Scientist: The target is the flagellar protein FlgN from Symbiobacterium: MSATKLLQEMIELTRAQIDHVIAGDVPAILEGAAEQERLLRELEKAPIDAEPAEIRRLHDELRAERNRLNDLLAMESARVDFMLRLLLGNNETKNPGYPSGKGRGGTLLNRRA

The starting antibody Fv, with its heavy chain (HC) and light chain (LC) each numbered sequentially, is: VH: QVQLLESGAELARPGASVKLSCKASGYDLAFYNMQWVRQRPGQGLEWIGAIYPYFGIIRYSQKFKGKATLTADTSSSTASMQLSSLASEDSAVYYCARVRLSMDYWGQGTSVTVSS VL: DIQMTQSPSSLSASLGGKVTITCKANQDINNDLAWYQHKPGKGPRLLIYYASNLESGISSRFSGSGSGRDYSFSISNLEPEDAATYYCLQDYSSLYTFGGGTKLEIK

The two are predicted to dock like this:
Amino acid sequence: MSATKLLQEMIELTRAQIDHVIAGDVPAILEGAAEQERLLRELEKAPIDAEPAEIRRLHDELRAERNRLNDLLAMESARVDFMLRLLLGNNETKNPGYPSGKGRGGTLLNRRA
Amino acid sequence: QVQLLESGAELARPGASVKLSCKASGYDLAFYNMQWVRQRPGQGLEWIGAIYPYFGIIRYSQKFKGKATLTADTSSSTASMQLSSLASEDSAVYYCARVRLSMDYWGQGTSVTVSS
Amino acid sequence: DIQMTQSPSSLSASLGGKVTITCKANQDINNDLAWYQHKPGKGPRLLIYYASNLESGISSRFSGSGSGRDYSFSISNLEPEDAATYYCLQDYSSLYTFGGGTKLEIK
Repeated sequence: MSATKLLQEMIELTRAQIDHVIAGDVPAILEGAAEQERLLRELEKAPIDAEPAEIRRLHDELRAERNRLNDLLAMESARVDFMLRLLLGNNETKNPGYPSGKGRGGTLLNRRA
Repeated sequence: QVQLLESGAELARPGASVKLSCKASGYDLAFYNMQWVRQRPGQGLEWIGAIYPYFGIIRYSQKFKGKATLTADTSSSTASMQLSSLASEDSAVYYCARVRLSMDYWGQGTSVTVSS
Repeated sequence: DIQMTQSPSSLSASLGGKVTITCKANQDINNDLAWYQHKPGKGPRLLIYYASNLESGISSRFSGSGSGRDYSFSISNLEPEDAATYYCLQDYSSLYTFGGGTKLEIK
């Protein structure tokens, strides 16, 4: 598969992943993450064989969509951590002063270098 | 005609660093993933890592993290690997190879000898 | 980490004969397996890619087959220049792995 086709598929998959995260569809999120890893492995073996402007446009579009997904995942992670702190803090007579454990990073859809 | 021309033999002391180069001709270095492989005396081929210049993707074998550093200068059509904190077990022949679906073109190899 | 078990580690065969070398992966690699020839003093040479595809300019005496975890490589009508070490490589993962190699001697 050409680098152009691979980039196009990765863009479409990233858009679908954004929808899956919004919907909270965990099975679809996991399946989409595995497919993104597969497409990235294929891209790493593919030469760039199209016009530089076309490849730049597709690569920039993919980067933008991945940034949107990454921001969404970061917001969901922070929301979950906030809700956990409220739940633990609301048990103050039993567990006062619970330390916060927020700080895990990384998303399934960030580039790995 | 695609060619990968590697730099000349290196003799180094333990603890030193060396930088190996691989000059690409006959194609655009930026648009192909470049691999690095070594062979120690009497041993098989070992994969070290890869760099895809256009996408900025760099991969390392776990064994070579902290040992090898891959770079590429597309204006000079040269991929490079720096090997740091050299030890006797780093004595080997080092190859660069281009990927088009598979490693289809290889350099001639650079011998590195680490001796006290 | 994907591991490749290549066998045998060495073998001898007669001119005009046929040899077969195997590689087994510790997981499915979806035919993302290549075979290389390596002679001392030279860079390796790609023979077979995607398990069974012959590289351009390579003799049809070389062949590859297999799927899943189990792959085979054969050389027919052995010639003196086939004396070399042969390696499989998985390129399924972003982190490639070579098999241990097979040294072929021609009697």

Colleague: Every structure and outcome here reflects how a computational model sees the interface, and none is a laboratory measurement.

Scientist: What does HC L101M do?

Colleague: It is predicted to leave binding about the same, so the starting design remains the running best. This CDR-H3 residue makes a backbone-to-backbone hydrogen bond with target K45. Methionine offers the same backbone atoms as leucine, which probably explains why the swap matters so little.

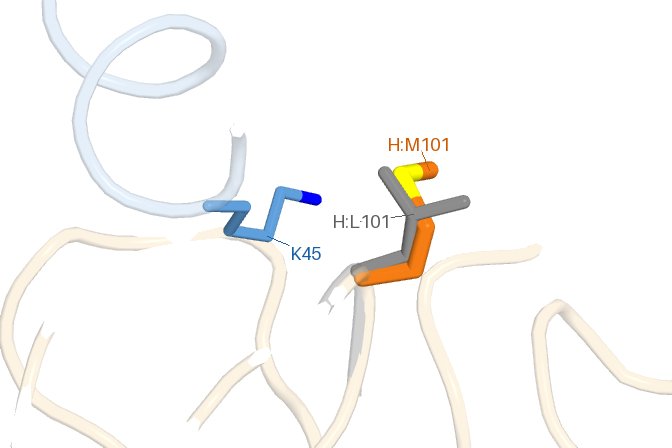
HC L101M is shown beside target K45, with the old side chain gray, the new one orange and the target residue blue. Here and below, any dashes link polar atoms that lie close in one sampled model; the text follows the consensus of the predictions, so the two can differ.

Scientist: How about HC L101G + LC D32E?

Colleague: That candidate is predicted to bind better and becomes the running best. HC G101 keeps the backbone bond to target K45. In CDR-L1, D32 forms a salt bridge with target K45 but also lies near the negative charge of target E42. The longer glutamate keeps the bridge without that close approach.

Relief of repulsion is a plausible reason, though the two mutations arrive together and neither can take the credit alone. The gain comes even though LC D91 stops packing against target K45 and LC Y92 loses a hydrogen bond to target R41.

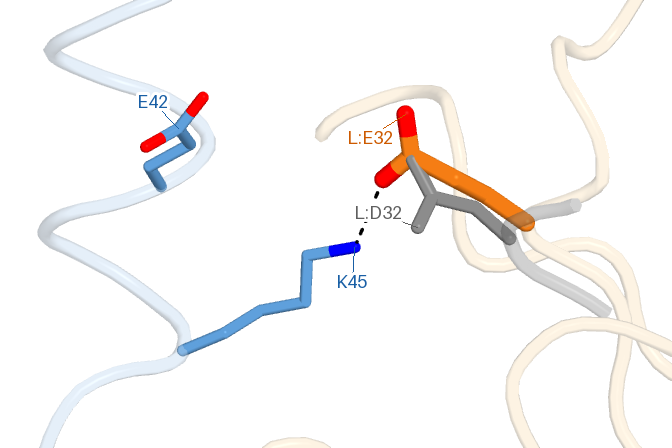
LC D32E is shown with target E42 and K45.

Scientist: With those two in place, what happens with HC F31G?

Colleague: Predicted affinity increases, and the mutation is carried forward. In CDR-H1, the phenylalanine rests against target I48 while the two residues' backbones share a hydrogen bond. Glycine gives up the packing and keeps the bond. Perhaps the loop settles more easily without the ring, but the contacts alone don't explain the gain.

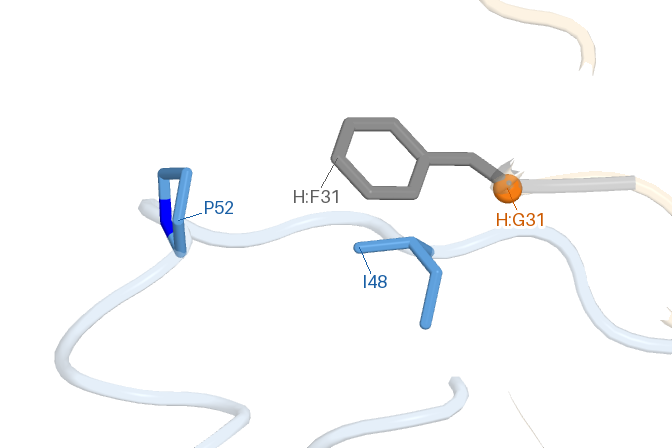
HC F31G is shown with target I48 and P52.

Scientist: And HC R59G?

Colleague: It is predicted to weaken binding greatly, so the arginine stays. HC R59, in CDR-H2, forms a salt bridge with target E44, and glycine has neither the charge nor the reach to replace it. The candidate cannot be placed reliably on the target, which suggests that this charge pair is an important anchor.

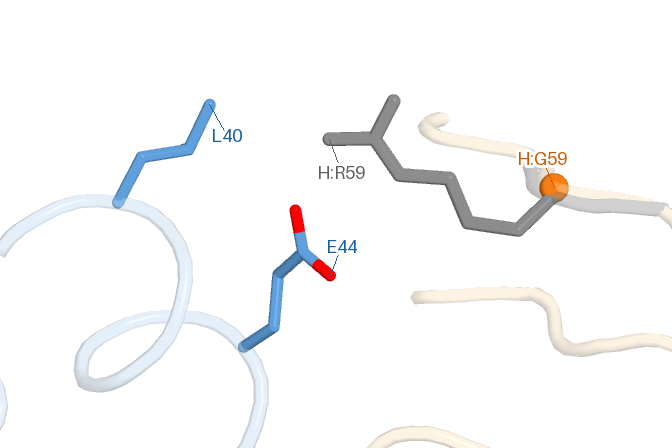
HC R59G is overlaid on the earlier design's pose, with target L40 and E44.

Scientist: What comes of LC S94W?

Colleague: This one is predicted to bind worse and is set aside. The small CDR-L3 serine hydrogen-bonds to target E44. Tryptophan instead bonds to target E37 and lies against E37, L40, R41 and E44, while HC F55 loses contact with target L7. The added surface apparently fails to repay those losses, so touching more of the target is no guarantee of improvement.

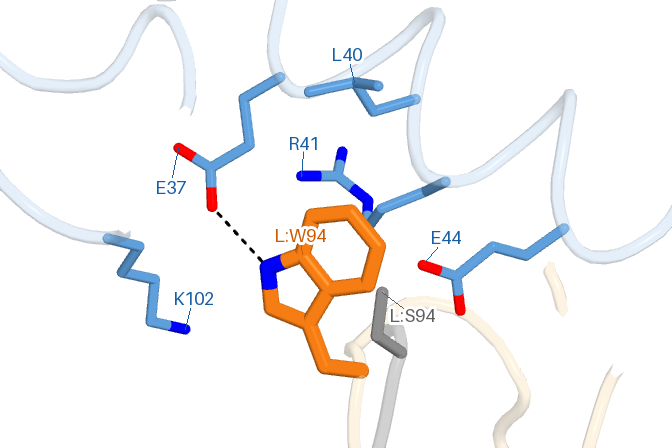
LC S94W is shown with target E37, L40, R41 and E44.

Scientist: How does HC Y52L + LC Y92F fare?

Colleague: Predicted affinity decreases sharply, and neither mutation is kept. HC Y52, in CDR-H2, sits against target E44 and hydrogen-bonds to the backbone of target A46 and I48. LC Y92, in CDR-L3, meets target R41 through packing and hydrogen bonds. Both replacements remove a hydroxyl, and leucine also removes the ring. No dependable arrangement of the complex emerges, and the pair doesn't reveal which loss matters more.

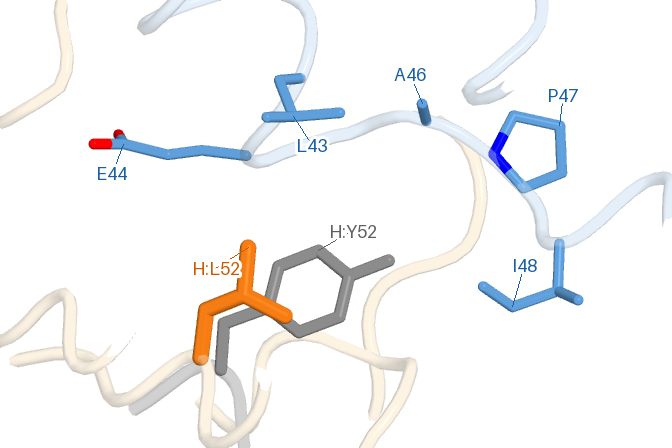
HC Y52L is shown with target L43, E44, A46, P47 and I48.

Scientist: What about HC G31V?

Colleague: It is predicted to be very harmful, so glycine remains. The running best has a backbone hydrogen bond from here to target I48, whereas the valine candidate has no trustworthy docked structure. Valine branches right next to the backbone and restricts its shape, so it may disfavor the loop conformation that makes this bond.

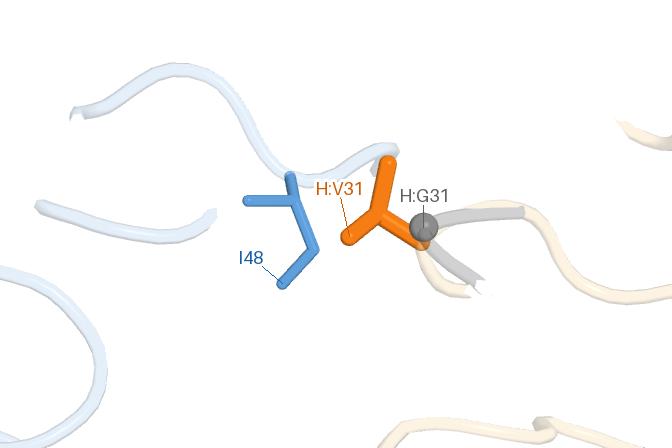
HC G31V is overlaid on the earlier design's pose, with target I48.

Scientist: Suppose the mutations are HC Y52M + HC R100V.

Colleague: That candidate is predicted to bind far worse and is dropped. Methionine cannot reproduce the tyrosine's hydrogen bonds to the backbone of target A46 and I48, and valine is much shorter than the CDR-H3 arginine that lies against target P47. Either change could contribute, but the modelled complex is too uncertain to show new contacts.

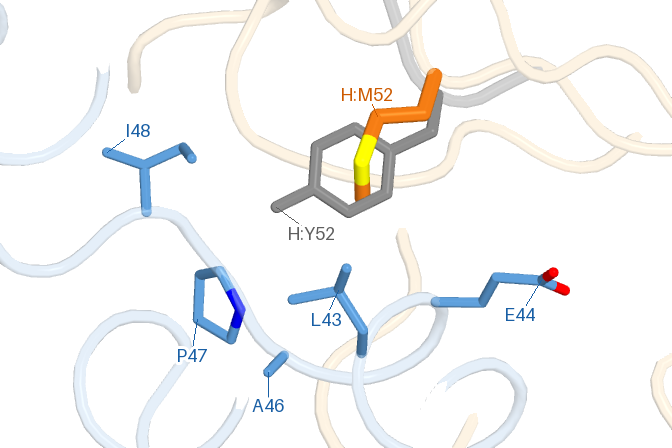
HC Y52M is overlaid on the earlier design's pose, with target L43, E44, A46, P47 and I48.

Scientist: And HC Y52K by itself?

Colleague: It is predicted to weaken binding severely, leaving the running best unchanged. A lysine near target E44 might look attractive, yet no convincing bound structure results. With only one mutation, the loss can be tied to this position. A flexible, charged chain seems a poor substitute for a rigid ring that rests on E44 and holds a hydroxyl against the target's loop backbone.

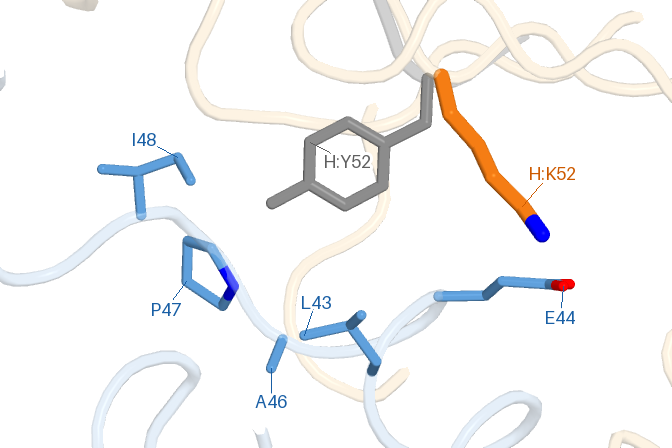
HC Y52K is overlaid on the earlier design's pose, with target L43, E44, A46, P47 and I48.

Scientist: What does HC V99P + HC G101L give?

Colleague: Predicted affinity decreases steeply, and the pair is discarded. In the running best, both CDR-H3 residues engage target K45, V99 by packing and G101 through its backbone. The candidate's own placement is unreliable. Leucine at HC 101 is compatible with the starting interface, so suspicion falls on proline, which could distort the loop, although no candidate tests it alone.

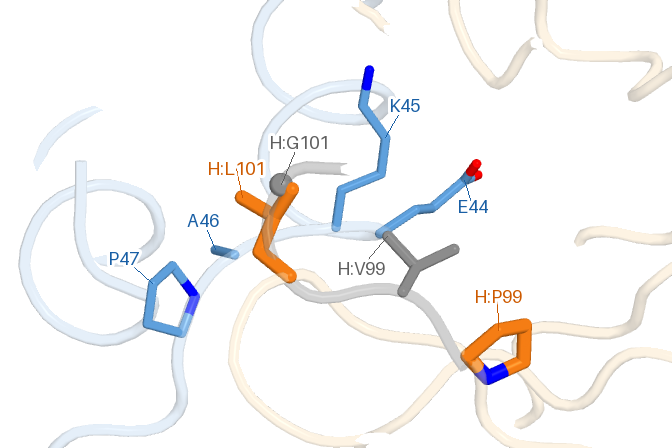
HC V99P + HC G101L is shown with target E44, K45, A46 and P47.

Scientist: How does HC G31R compare?

Colleague: It is predicted to be harmless but no real help, so the running best keeps glycine. Arginine preserves the backbone bond to target I48, packs against that residue and adds hydrogen bonds to the backbone of target I48 and A50. The cost of ordering a long side chain may cancel those gains. Since arginine fits, valine's problem is more likely shape than size.

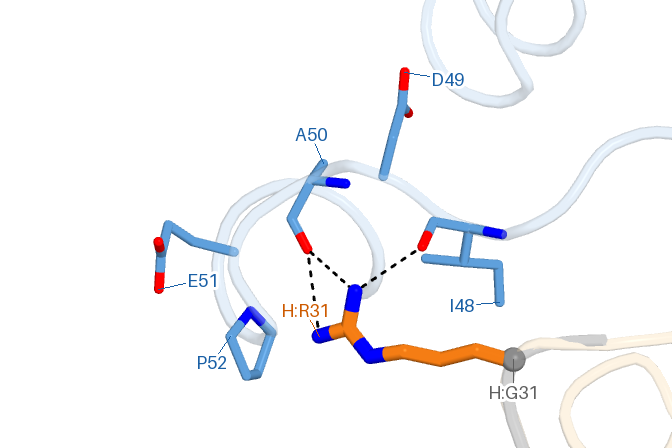
HC G31R is shown with target I48, D49, A50, E51 and P52.

Scientist: What is the result for HC Y52F + HC Y54V?

Colleague: The pair is predicted to bind much worse and is not adopted. HC F52 packs against target E44 and I48 but, lacking the hydroxyl, loses the bonds to the backbone of A46 and I48. Nearby in CDR-H2, Y54 lies against target I48 and I55 and bonds to the backbone of target R56, whereas valine only grazes target I48, I55 and H59. HC F55 gains contact with target I55, apparently too little to compensate. Lost hydrogen bonds and looser packing could both be responsible.

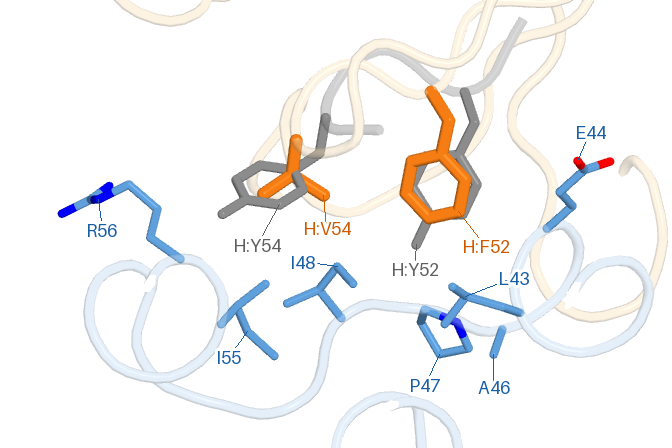
HC Y52F + HC Y54V is shown with target E44, A46, I48, I55 and R56.

Scientist: And HC Y54I?

Colleague: It is predicted to strengthen binding, making this the new running best. Isoleucine gives up the hydrogen bond to the backbone of target R56 but nestles against target I48, P52, I55 and R56. HC F55 also reaches target I55. This largely nonpolar patch seems to reward a close hydrophobic fit more than that bond. Valine, one carbon smaller, may fall short of filling it, though its effect is entangled with that of HC Y52F.

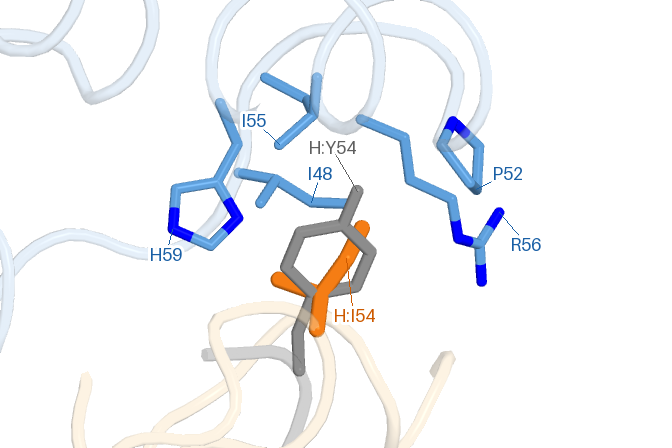
HC Y54I is shown with target I48, P52, I55, R56 and H59.

Scientist: What happens with LC D91G + LC S94T?

Colleague: Together they are predicted to be harmful, so both CDR-L3 residues stay as they are. In the current running best, LC D91 packs against target K45 and forms a salt bridge with it, in addition to a hydrogen bond from its backbone. Glycine retains only that bond. LC T94 touches target R41 and E44 but lacks serine's hydrogen bond to E44. Each mutation removes a polar interaction with a charged target residue, and either may account for the decline.

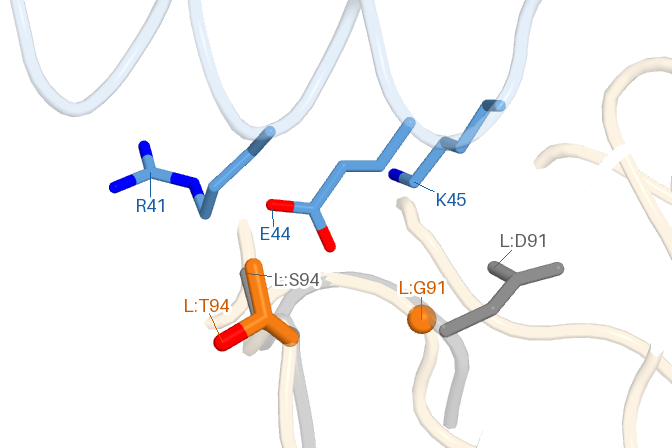
LC D91G + LC S94T is shown with target R41, E44 and K45.

Scientist: What about HC G101E?

Colleague: Predicted affinity is essentially unchanged, and glycine is retained. Glutamate keeps the backbone bond to target K45 but forms no salt bridge with it, despite the opposite charge. As with methionine earlier, the contact appears to depend on the main chain.

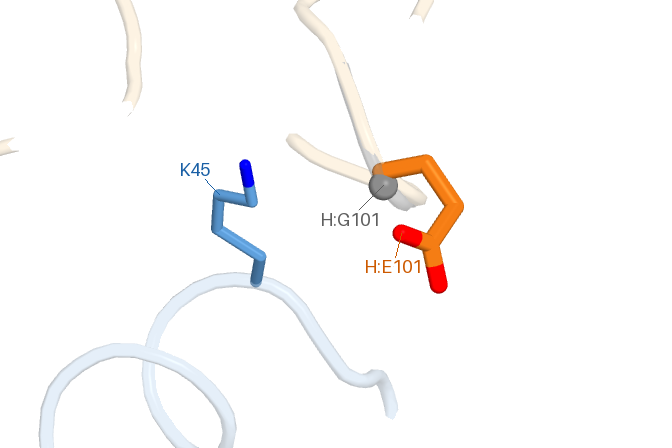
HC G101E is shown with target K45.

Scientist: Which design comes out best overall?

Colleague: The one carrying HC F31G + HC Y54I + HC L101G + LC D32E, which is predicted to bind far better than the start and has a confidently modelled interface. Its sequence is: VH: QVQLLESGAELARPGASVKLSCKASGYDLAGYNMQWVRQRPGQGLEWIGAIYPIFGIIRYSQKFKGKATLTADTSSSTASMQLSSLASEDSAVYYCARVRGSMDYWGQGTSVTVSS VL: DIQMTQSPSSLSASLGGKVTITCKANQDINNELAWYQHKPGKGPRLLIYYASNLESGISSRFSGSGSGRDYSFSISNLEPEDAATYYCLQDYSSLYTFGGGTKLEIK

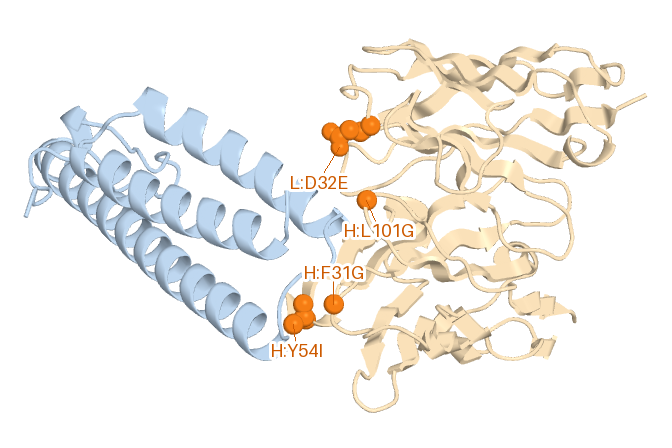
The whole final complex is shown with the target pale blue, the binder pale orange and the side chains that differ from the start as orange spheres.

Scientist: So what does this target want from a binder?

Colleague: The predictions favor matched partners for target E44 and K45, at the end of a helix. E44 takes a positive charge from HC R59 and a hydrogen bond from the small LC S94. K45 takes the acidic LC E32 and LC D91, preferably with no negative charge close to target E42.

Along the target loop from A46 to I48, they favor hydrogen bonds to the backbone, notably from tyrosine at HC 52, since every candidate replacing it is predicted to bind far worse. Beside it, they favor hydrophobic side chains, with HC I54 and HC F55 covering the patch around target I48 and I55. HC 31 and HC 101 work through their backbones, and glycine is enough at both.

The predictions argue against removing the arginine at HC 59, placing valine at HC 31 or putting tryptophan at LC 94. Proline at HC 99 and glycine at LC 91 also look risky, though each appears only alongside another mutation.